# Side-chain swaps in a minibinder for nucleoid-associated protein KDA47_07810

The target was nucleoid-associated protein KDA47_07810 from a Planctomycetales bacterium.

Target sequence: MFKGLGDIASLMRQAPSMLGKMQAAKDELRAKRLTGTAGGGLVEVEVNGMGEVQRITLADSLVERKDREMMEELLVAALSSAQARVAETRMDAIQTMTSGLDFPGMDEAKSQMLKDMFSDESSTKEDKT

Starting binder: SAAARQRRVLRDFYEKLLERMPDYLFAPPPPSEEGERAAGQQFLQDVADLGLDAIARYREAGQ

A model of the two together, with the target as the first chain:
Amino acid sequence: MFKGLGDIASLMRQAPSMLGKMQAAKDELRAKRLTGTAGGGLVEVEVNGMGEVQRITLADSLVERKDREMMEELLVAALSSAQARVAETRMDAIQTMTSGLDFPGMDEAKSQMLKDMFSDESSTKEDKT
Amino acid sequence: SAAARQRRVLRDFYEKLLERMPDYLFAPPPPSEEGERAAGQQFLQDVADLGLDAIARYREAGQ
Repeated sequence: MFKGLGDIASLMRQAPSMLGKMQAAKDELRAKRLTGTAGGGLVEVEVNGMGEVQRITLADSLVERKDREMMEELLVAALSSAQARVAETRMDAIQTMTSGLDFPGMDEAKSQMLKDMFSDESSTKEDKT
Repeated sequence: SAAARQRRVLRDFYEKLLERMPDYLFAPPPPSEEGERAAGQQFLQDVADLGLDAIARYREAGQ
């Protein structure tokens, strides 16, 4: 029995099922609401699980200060906070979806590959300094 | 050895497939039903292409 070729063929055959599960996961992610905050709640940013911004809320006290630089700094911080929530949610979605998919002969290796993928993503150097 | 080369081919296939899933899942969604269907069709084509390449490489590695 050629287990290696059978594993490849099995995954190719599962592709429509994988696609269906990914489409359902996208719908669930769009329905989620995640909040990032800054300044102890002076700025709130609401995103969905796909990272799409839904709402931004500025406290009246922040607006009344008329300090543009502070407002801009808090907005960046709140967006970063919201993006961290999205990253956590994306990781959970991948783990849930891959636990429900049958990757023949790969249960242990799959877990390690997913960890490596997220570690590599976090170590990728973009010019953001 | 042939077996070691074959295991590397399988690992490469799984890695490429797992990398493609986040791309589909988290790419900005097309704004239409037609765009979403096209993205799904592209995913199915990508899996088919990856699989056929992996089969060819697996057979070559076993020689």

Every structure and binding outcome described here came from computation, not from experiment.

1. The starting binder served as the template, the design against which mutants were compared. The swap L52R replaced a leucine in its second helix that lay against the target's Met12. Predicted binding was essentially unchanged. Arg52 only grazed Met12, and the binder's Val47 lost that methionine too, while its Leu18 gained the target's Met106. Close hydrophobic contact at position 52 seemed dispensable, but the swap offered no advantage and was not kept.

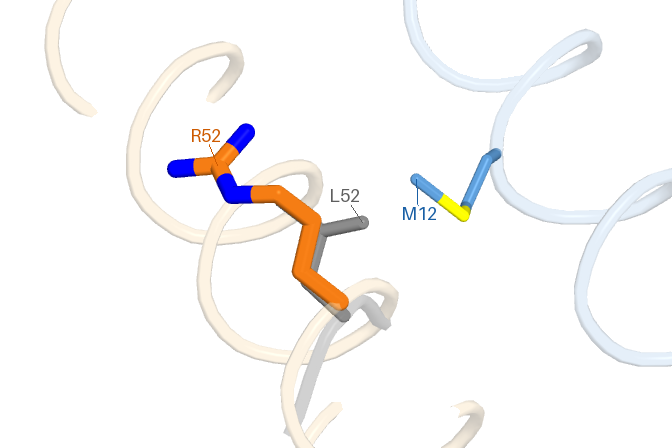
L52R beside the target's Met12, with the old side chain in gray, the new one in orange and target residues in blue. Only one of the repeated predictions is pictured each time, with dashes for its possible hydrogen bonds; the description keeps to bonds found in a majority of the models.

2. In E19Q/A27M/L44F, the binder's first-helix Glu19 and loop residue Ala27 had no steady partners, whereas its second-helix Leu44 rested on the target's Ala15, Pro16 and Leu19. The mutant was far less likely to bind, by the model. No reliable complex emerged. Leu44 was the natural suspect, since only it had been firmly in the interface, but this mutant could not separate the three swaps.

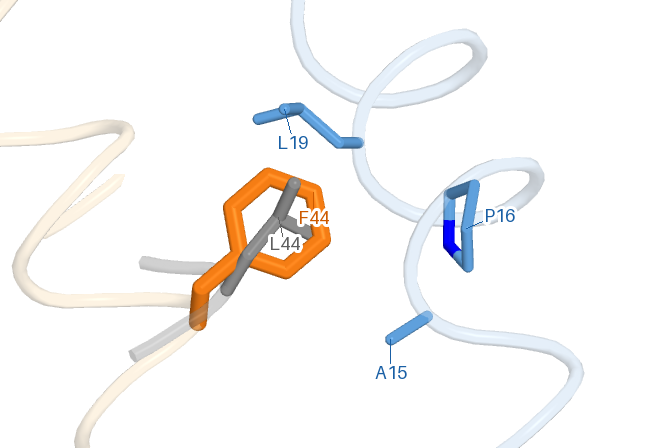
L44F with the target's Ala15, Pro16 and Leu19.

3. Y14L/G40F/G51I changed both binder helices. Tyr14, in the first, had touched the target's Leu11 and Met106 and hydrogen-bonded to the backbone of its Pro104. In the second, Gly40 had skimmed the target's Leu19, and Gly51 its Ile8 and Met12. The combination was computed to be highly unfavorable, and its placement on the target was uncertain. Leucine cannot supply tyrosine's hydrogen bond, and large side chains in place of glycines may have held the helices apart. Either could have contributed.

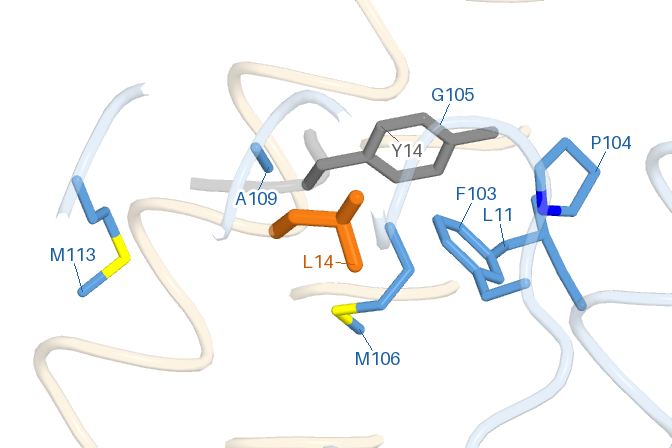
Y14L among target residues including Leu11, Pro104 and Met106.

4. L18F enlarged a first-helix leucine that had nestled against the target's Thr98, Phe103 and Met113. The swap was computed to be neutral, and the template stayed. Phe18 kept Phe103 but traded the other partners for Leu114 and Met117. Elsewhere, the binder's Pro22 and Val47 lost the target's Ile94 and Met12, respectively. This greasy patch apparently accepted either hydrophobic shape without rewarding extra size.

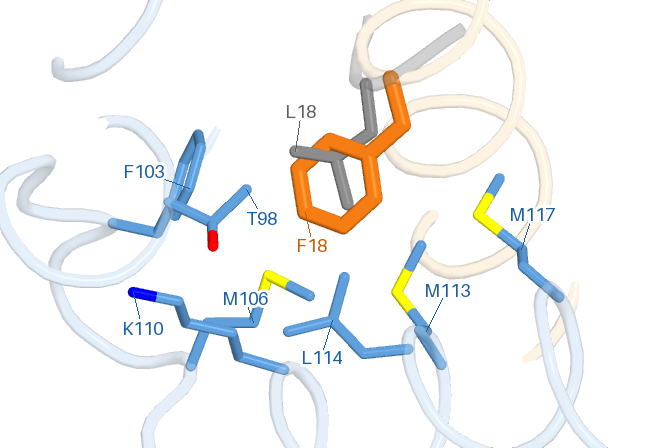
L18F with target residues including Thr98, Phe103, Met113, Leu114 and Met117.

5. F26H altered the end of the binder's first helix, where Phe26 had leaned on the target's Leu29, Arg90 and Ile94. The result was a poorer predicted binder. His26 merely brushed the target's Met50 and Arg90, and the binder's Leu25 shifted from the target's Met22 to Ile94. Histidine is smaller and more polar than phenylalanine, so it probably covered the leucine and isoleucine less well.

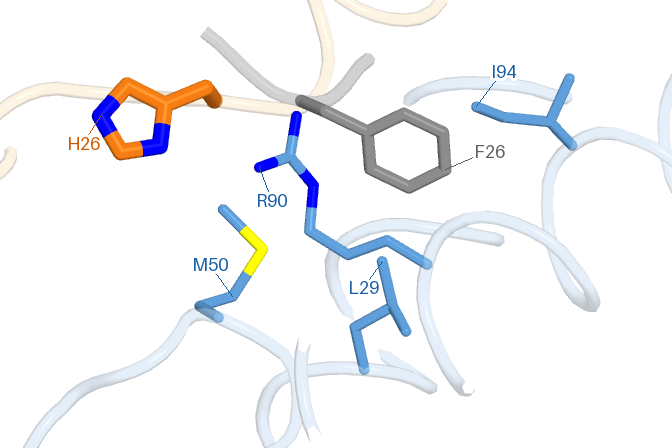
F26H with the target's Leu29, Met50, Arg90 and Ile94.

6. A27M/G51Y/Y58L combined a swap at the binder's unengaged Ala27 with two in its second helix. There, Gly51 had sat just within reach of the target's Ile8 and Met12, and Tyr58 had covered the target's Gly4 and Leu5. These swaps were predicted to impair binding severely. The model found no convincing arrangement of the two chains. Crowding at position 51 and loss of the ring at 58 were both plausible causes, though neither was isolated.

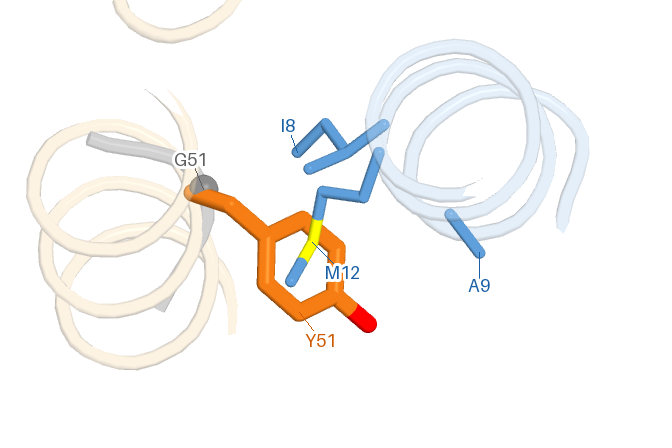
G51Y, overlaid on the template's pose, with the target's Ile8, Ala9 and Met12.

7. Y24T replaced a tyrosine late in the binder's first helix that had contacted the target's Met22. By the model, this mutant was much less likely to bind. It could not be placed with any certainty, a larger effect than the old contact readily explained. Threonine lacks the reach and flat face of tyrosine, and its branching next to the backbone suits helices poorly, so both packing and local shape may have suffered.

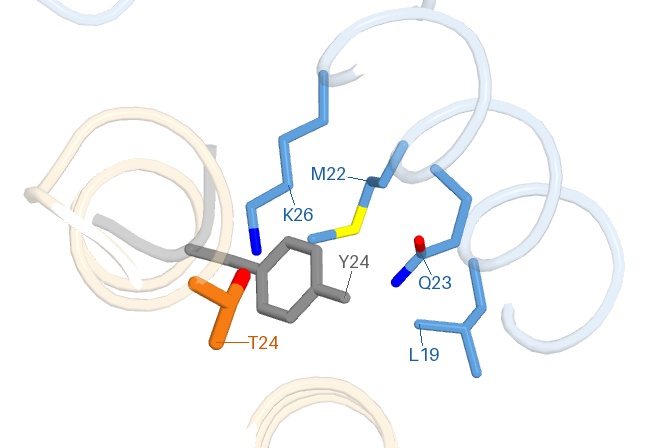
Y24T with the target's Leu19, Met22, Gln23 and Lys26.

8. F13M exchanged a first-helix ring, which had met the target's Ile8 and Leu11, for a flexible nonpolar chain. The mutant was neither a better nor a poorer predicted binder and was set aside. Met13 retained both partners. Nearby, the binder's Tyr14 picked up the target's Gly105, and its Leu10 let go of the target's Gly4. Hydrophobic bulk appeared sufficient at position 13, with no need for an aromatic ring.

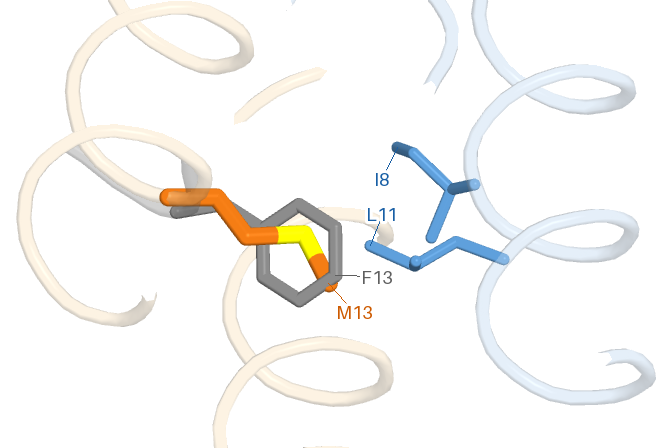
F13M with the target's Ile8 and Leu11.

9. F13Y/Y14E/F26Y changed three rings of the binder's first helix. On the target, Phe13 had touched Ile8 and Leu11; Tyr14 had engaged Leu11, Met106 and the Pro104 backbone; and Phe26 had met Leu29, Arg90 and Ile94. The set was computed to be strongly unfavorable. No trustworthy pose was available to inspect. Each swap added polarity against a largely nonpolar surface. Burying glutamate's charge could have been especially costly, but its share remained unknown.

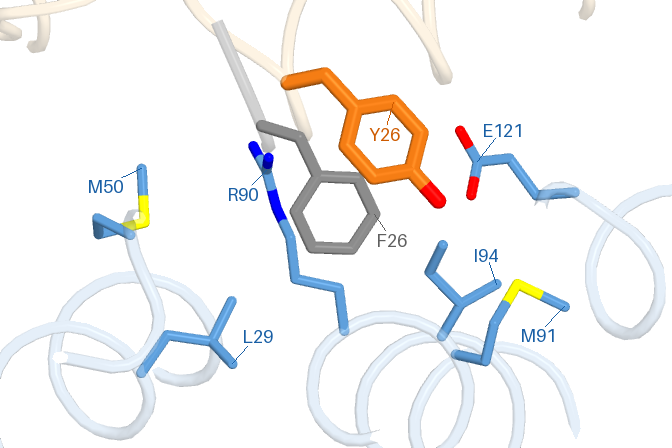
F26Y with target residues including Leu29, Arg90 and Ile94.

10. E15D/L25K/F26Y also fell within the first helix. The binder's Glu15 had lain along the target's Met113, its Leu25 against the target's Met22 and Met97, and its Phe26 against the target's Leu29, Arg90 and Ile94. This was a far poorer predicted binder, with no well-defined complex. Lysine brought a charge to a site between methionines, and aspartate is shorter and less helix-friendly than glutamate. F26Y had now appeared in two such mutants, but its companions prevented any verdict on it.

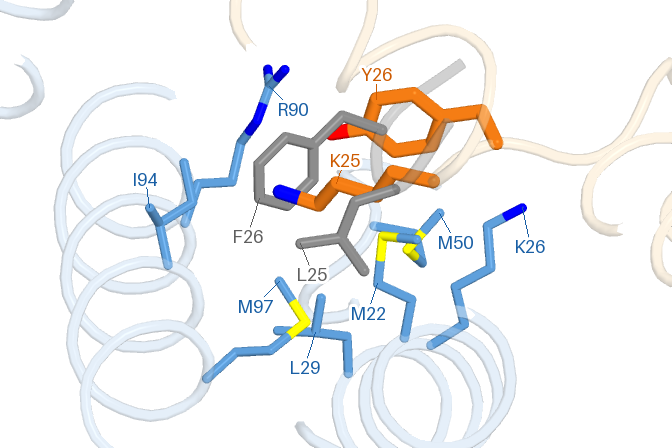
L25K and F26Y, overlaid on the template's pose, with target residues including Met22, Leu29, Ile94 and Met97.

11. L10Q/F13Y/Y14I reworked neighboring first-helix positions. Leu10 had contacted the target's Gly4 and Ile8, Phe13 its Ile8 and Leu11, and Tyr14 its Leu11, Met106 and Pro104 backbone. Together the swaps were predicted to impair binding. Tyr13 preserved the old contacts, but Gln10 met the target's Asp7 instead, and Ile14 touched Met106 and Ala109 while losing Leu11 and the hydrogen bond. Thinner coverage of the target's Ile8 and Leu11 was a likely cause, and a new hydrogen bond from the binder's Gln6 to the target's Gly4 backbone evidently did not compensate.

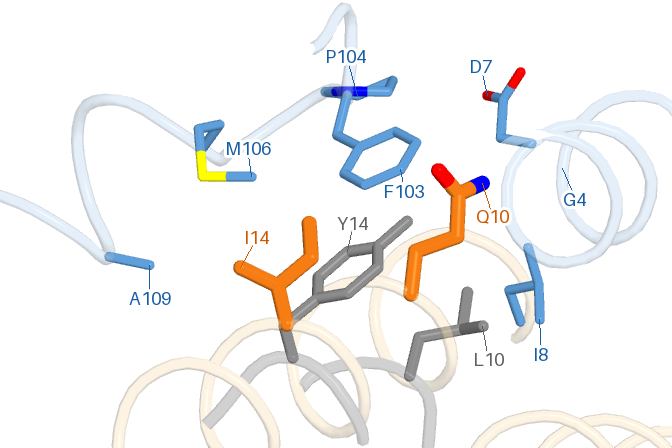
Y14I and L10Q with target residues including Gly4, Asp7, Ile8, Pro104, Met106 and Ala109.

12. L44F was next made alone, replacing the binder leucine that rested on the target's Ala15, Pro16 and Leu19. It was predicted to impair binding sharply. Again there was no dependable pose, so this swap could by itself have accounted for mutant 2. A rigid ring may have fitted poorly against this stretch of target helix, even though it was just as nonpolar in character.

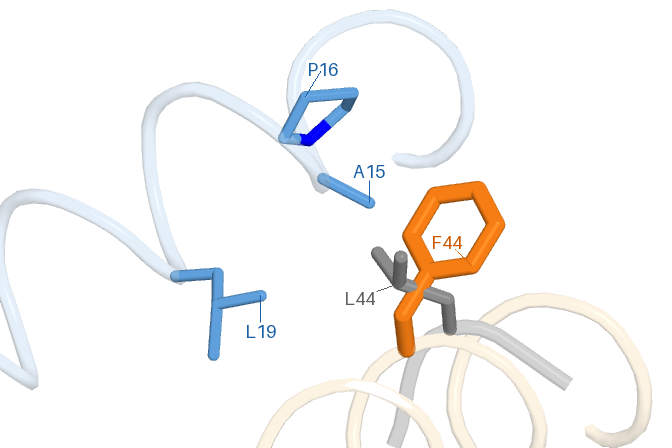
L44F with the target's Ala15, Pro16 and Leu19.

13. L44Y put tyrosine in place of the same leucine, opposite the target's Ala15, Pro16 and Leu19. The swap was computed to be unfavorable, though less so than L44F. Tyr44 retained all those partners. The binder's Met21 lost the target's Met22, while its Leu18 gained the target's Met106 and Lys110. A ring could therefore fit here, but perhaps only by shifting the rest of the interface. The contacts did not explain why tyrosine fared better than phenylalanine.

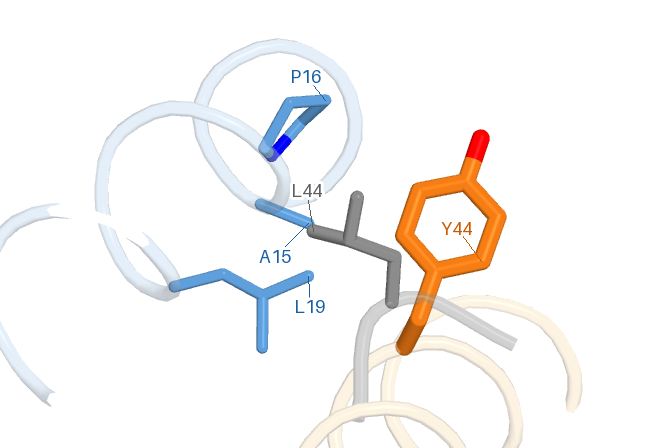
L44Y with the target's Ala15, Pro16 and Leu19.

14. F43L shrank the adjacent second-helix residue, whose ring had spanned the target's Met18, Leu19 and Met22. The model rated the mutant less likely to bind. Leu43 reached only Met22, although the binder's Met21 now touched the target's Met18. Leucine was probably too small to cover this broad hydrophobic patch.

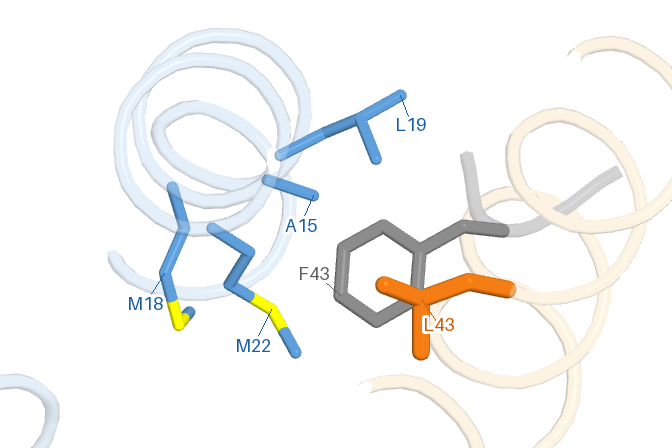
F43L with the target's Ala15, Met18, Leu19 and Met22.

15. G51Q added a side chain where the binder's second helix passed lightly over the target's Ile8 and Met12. The outcome was a much poorer predicted binder, for which the model settled on no credible complex. Isoleucine and tyrosine here had accompanied similar results in mutants 3 and 6, but this swap stood alone. Since the three side chains differ so much in chemistry, lack of room was the simplest inference.

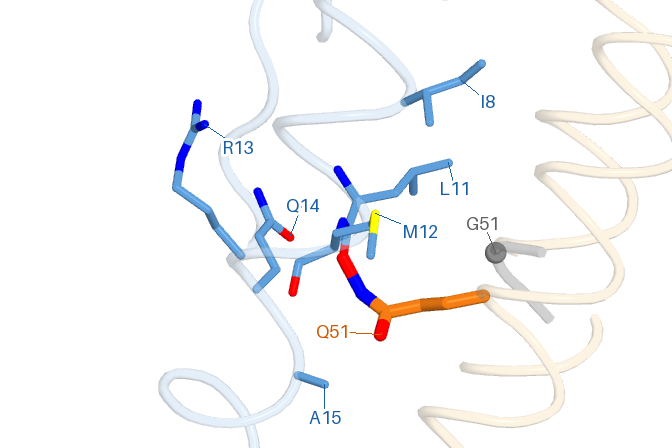
G51Q with target residues including Ile8, Leu11, Met12 and Ala15.

16. F43W returned to the binder phenylalanine that lay across the target's Met18, Leu19 and Met22. This swap was predicted to improve binding, and the mutant became the template. Trp43 held those partners and extended to Ala15. The binder's Tyr14, Glu15 and Leu18 also gained the target's Gly105, Ala109 and Met106, respectively, while its Leu25 lost Met97 and its Val47 lost Met12. The progression from leucine through phenylalanine to tryptophan suggested that this patch rewarded a wide nonpolar surface.

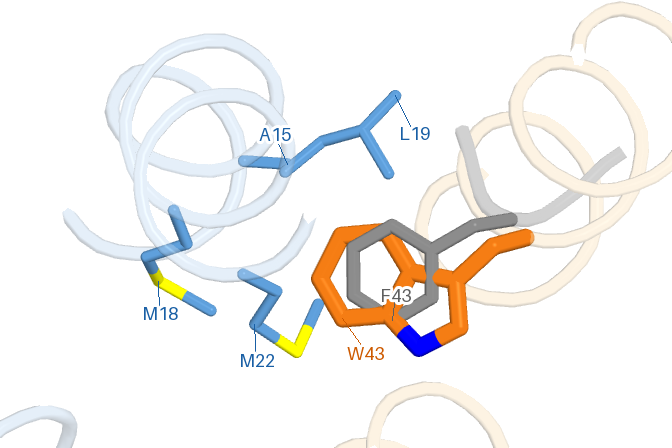
F43W with the target's Ala15, Met18, Leu19 and Met22.

17. E19Q/P22V/P29K was built on the Trp43 template. In its first helix, Glu19 had sat near the like-charged Asp116 of the target, and Pro22 had touched the target's Ile94 and Met113. In its loop, Pro29 had only loosely approached the target's Arg30 and Glu52. The mutant was a better predicted binder, so all three swaps were carried forward. Gln19 grazed the target's Met113, Val22 kept the proline's partners, and Lys29 lay against the target's Arg30. Relief of charge repulsion may have helped, as may restoring a backbone hydrogen-bond donor within the helix at position 22, but no swap could be credited individually.

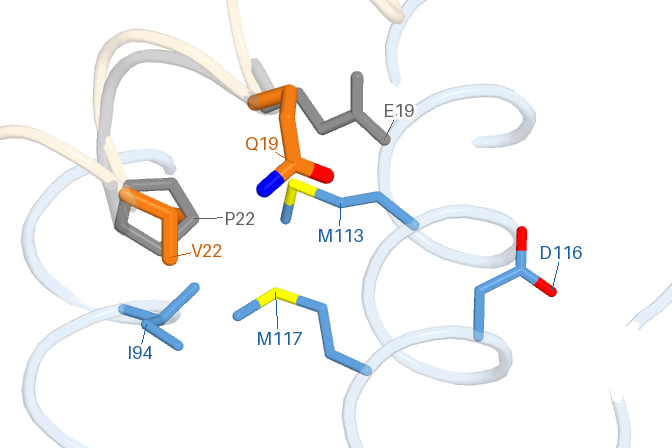
P22V and E19Q with the target's Ile94, Met113, Asp116 and Met117.

18. R8K changed an arginine early in the new template's first helix that had no lasting contact with the target. The mutant was about as likely to bind, by the model, and was not adopted. Lys8 likewise found no steady partner, as might be expected when one positive side chain replaces another outside the interface.

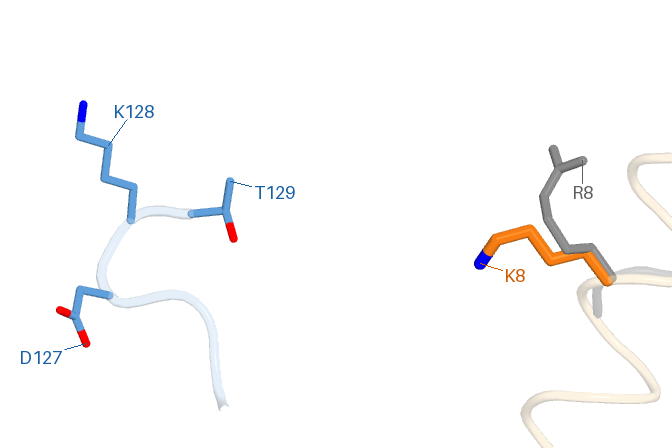
R8K with the target's Asp127, Lys128 and Thr129.

19. K29R altered the binder's loop lysine, which had rested against the target's Arg30. It was predicted to leave binding much the same, and lysine was retained. Arg29 preserved the contact but brought its positive charge close to that of Arg30. Any benefit from the larger side chain may have been offset by repulsion.

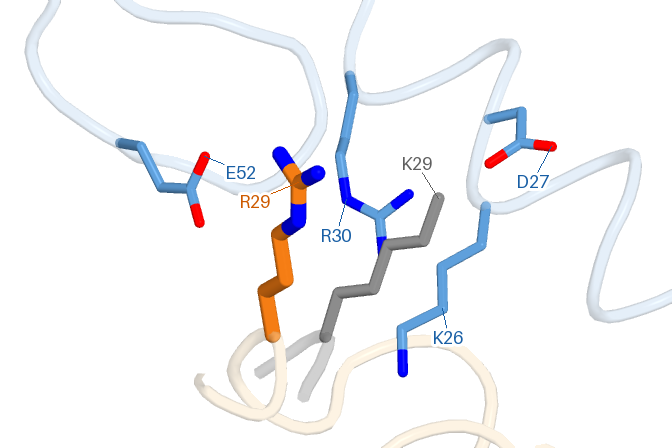
K29R with the target's Lys26, Asp27, Arg30 and Glu52.

The best design overall was mutant 17, carrying E19Q/P22V/P29K/F43W. It was a far better predicted binder than the starting design, and its interface was modelled with confidence.

Final binder: SAAARQRRVLRDFYEKLLQRMVDYLFAPKPPSEEGERAAGQQWLQDVADLGLDAIARYREAGQ

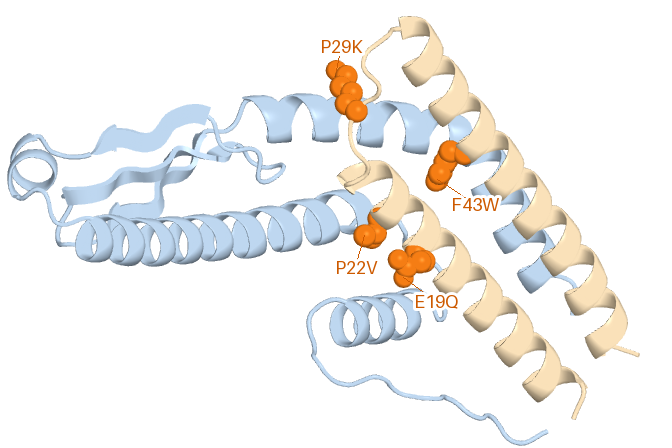
The whole final complex, with the target in pale blue, the binder in pale orange and side chains that differ from the start as orange spheres.

The predictions favored a binder that covered the target's exposed leucines, isoleucines and methionines with nonpolar side chains of well-matched size. In the binder's second helix, that meant a large ring at 43, with tryptophan the best tested, across the target's Ala15, Met18, Leu19 and Met22. It also meant leucine at 44 and glycine at 51. Binder residues Ala54, Ile55 and Tyr58 completed the coverage around the target's Gly4, Leu5 and Ile8, though none was tested alone.

In the first helix, the predictions favored keeping Tyr24 and Phe26. In the final model, Tyr24 contacted the target's Leu19 and Met22 and hydrogen-bonded to its Gln23, while Phe26 covered the target's Leu29, Arg90 and Ile94. The binder's Leu10, Tyr14 and Leu25 also appeared worth keeping, on the weaker evidence of combined swaps, and its Leu17 and Met21 added nonpolar contacts that were never varied. Position 13 accepted phenylalanine or methionine, and position 18 leucine or phenylalanine. Gln19, Val22 and Lys29 were favored as a group, and the binder's Arg11 formed a salt bridge with the target's Glu108.

The predictions argued against adding a side chain at binder position 51, placing a ring at 44, or putting smaller residues at 24, 26 or 43. Less directly, they discouraged new charges within the hydrophobic face, while tolerating positive side chains at the loosely engaged positions 8, 29 and 52.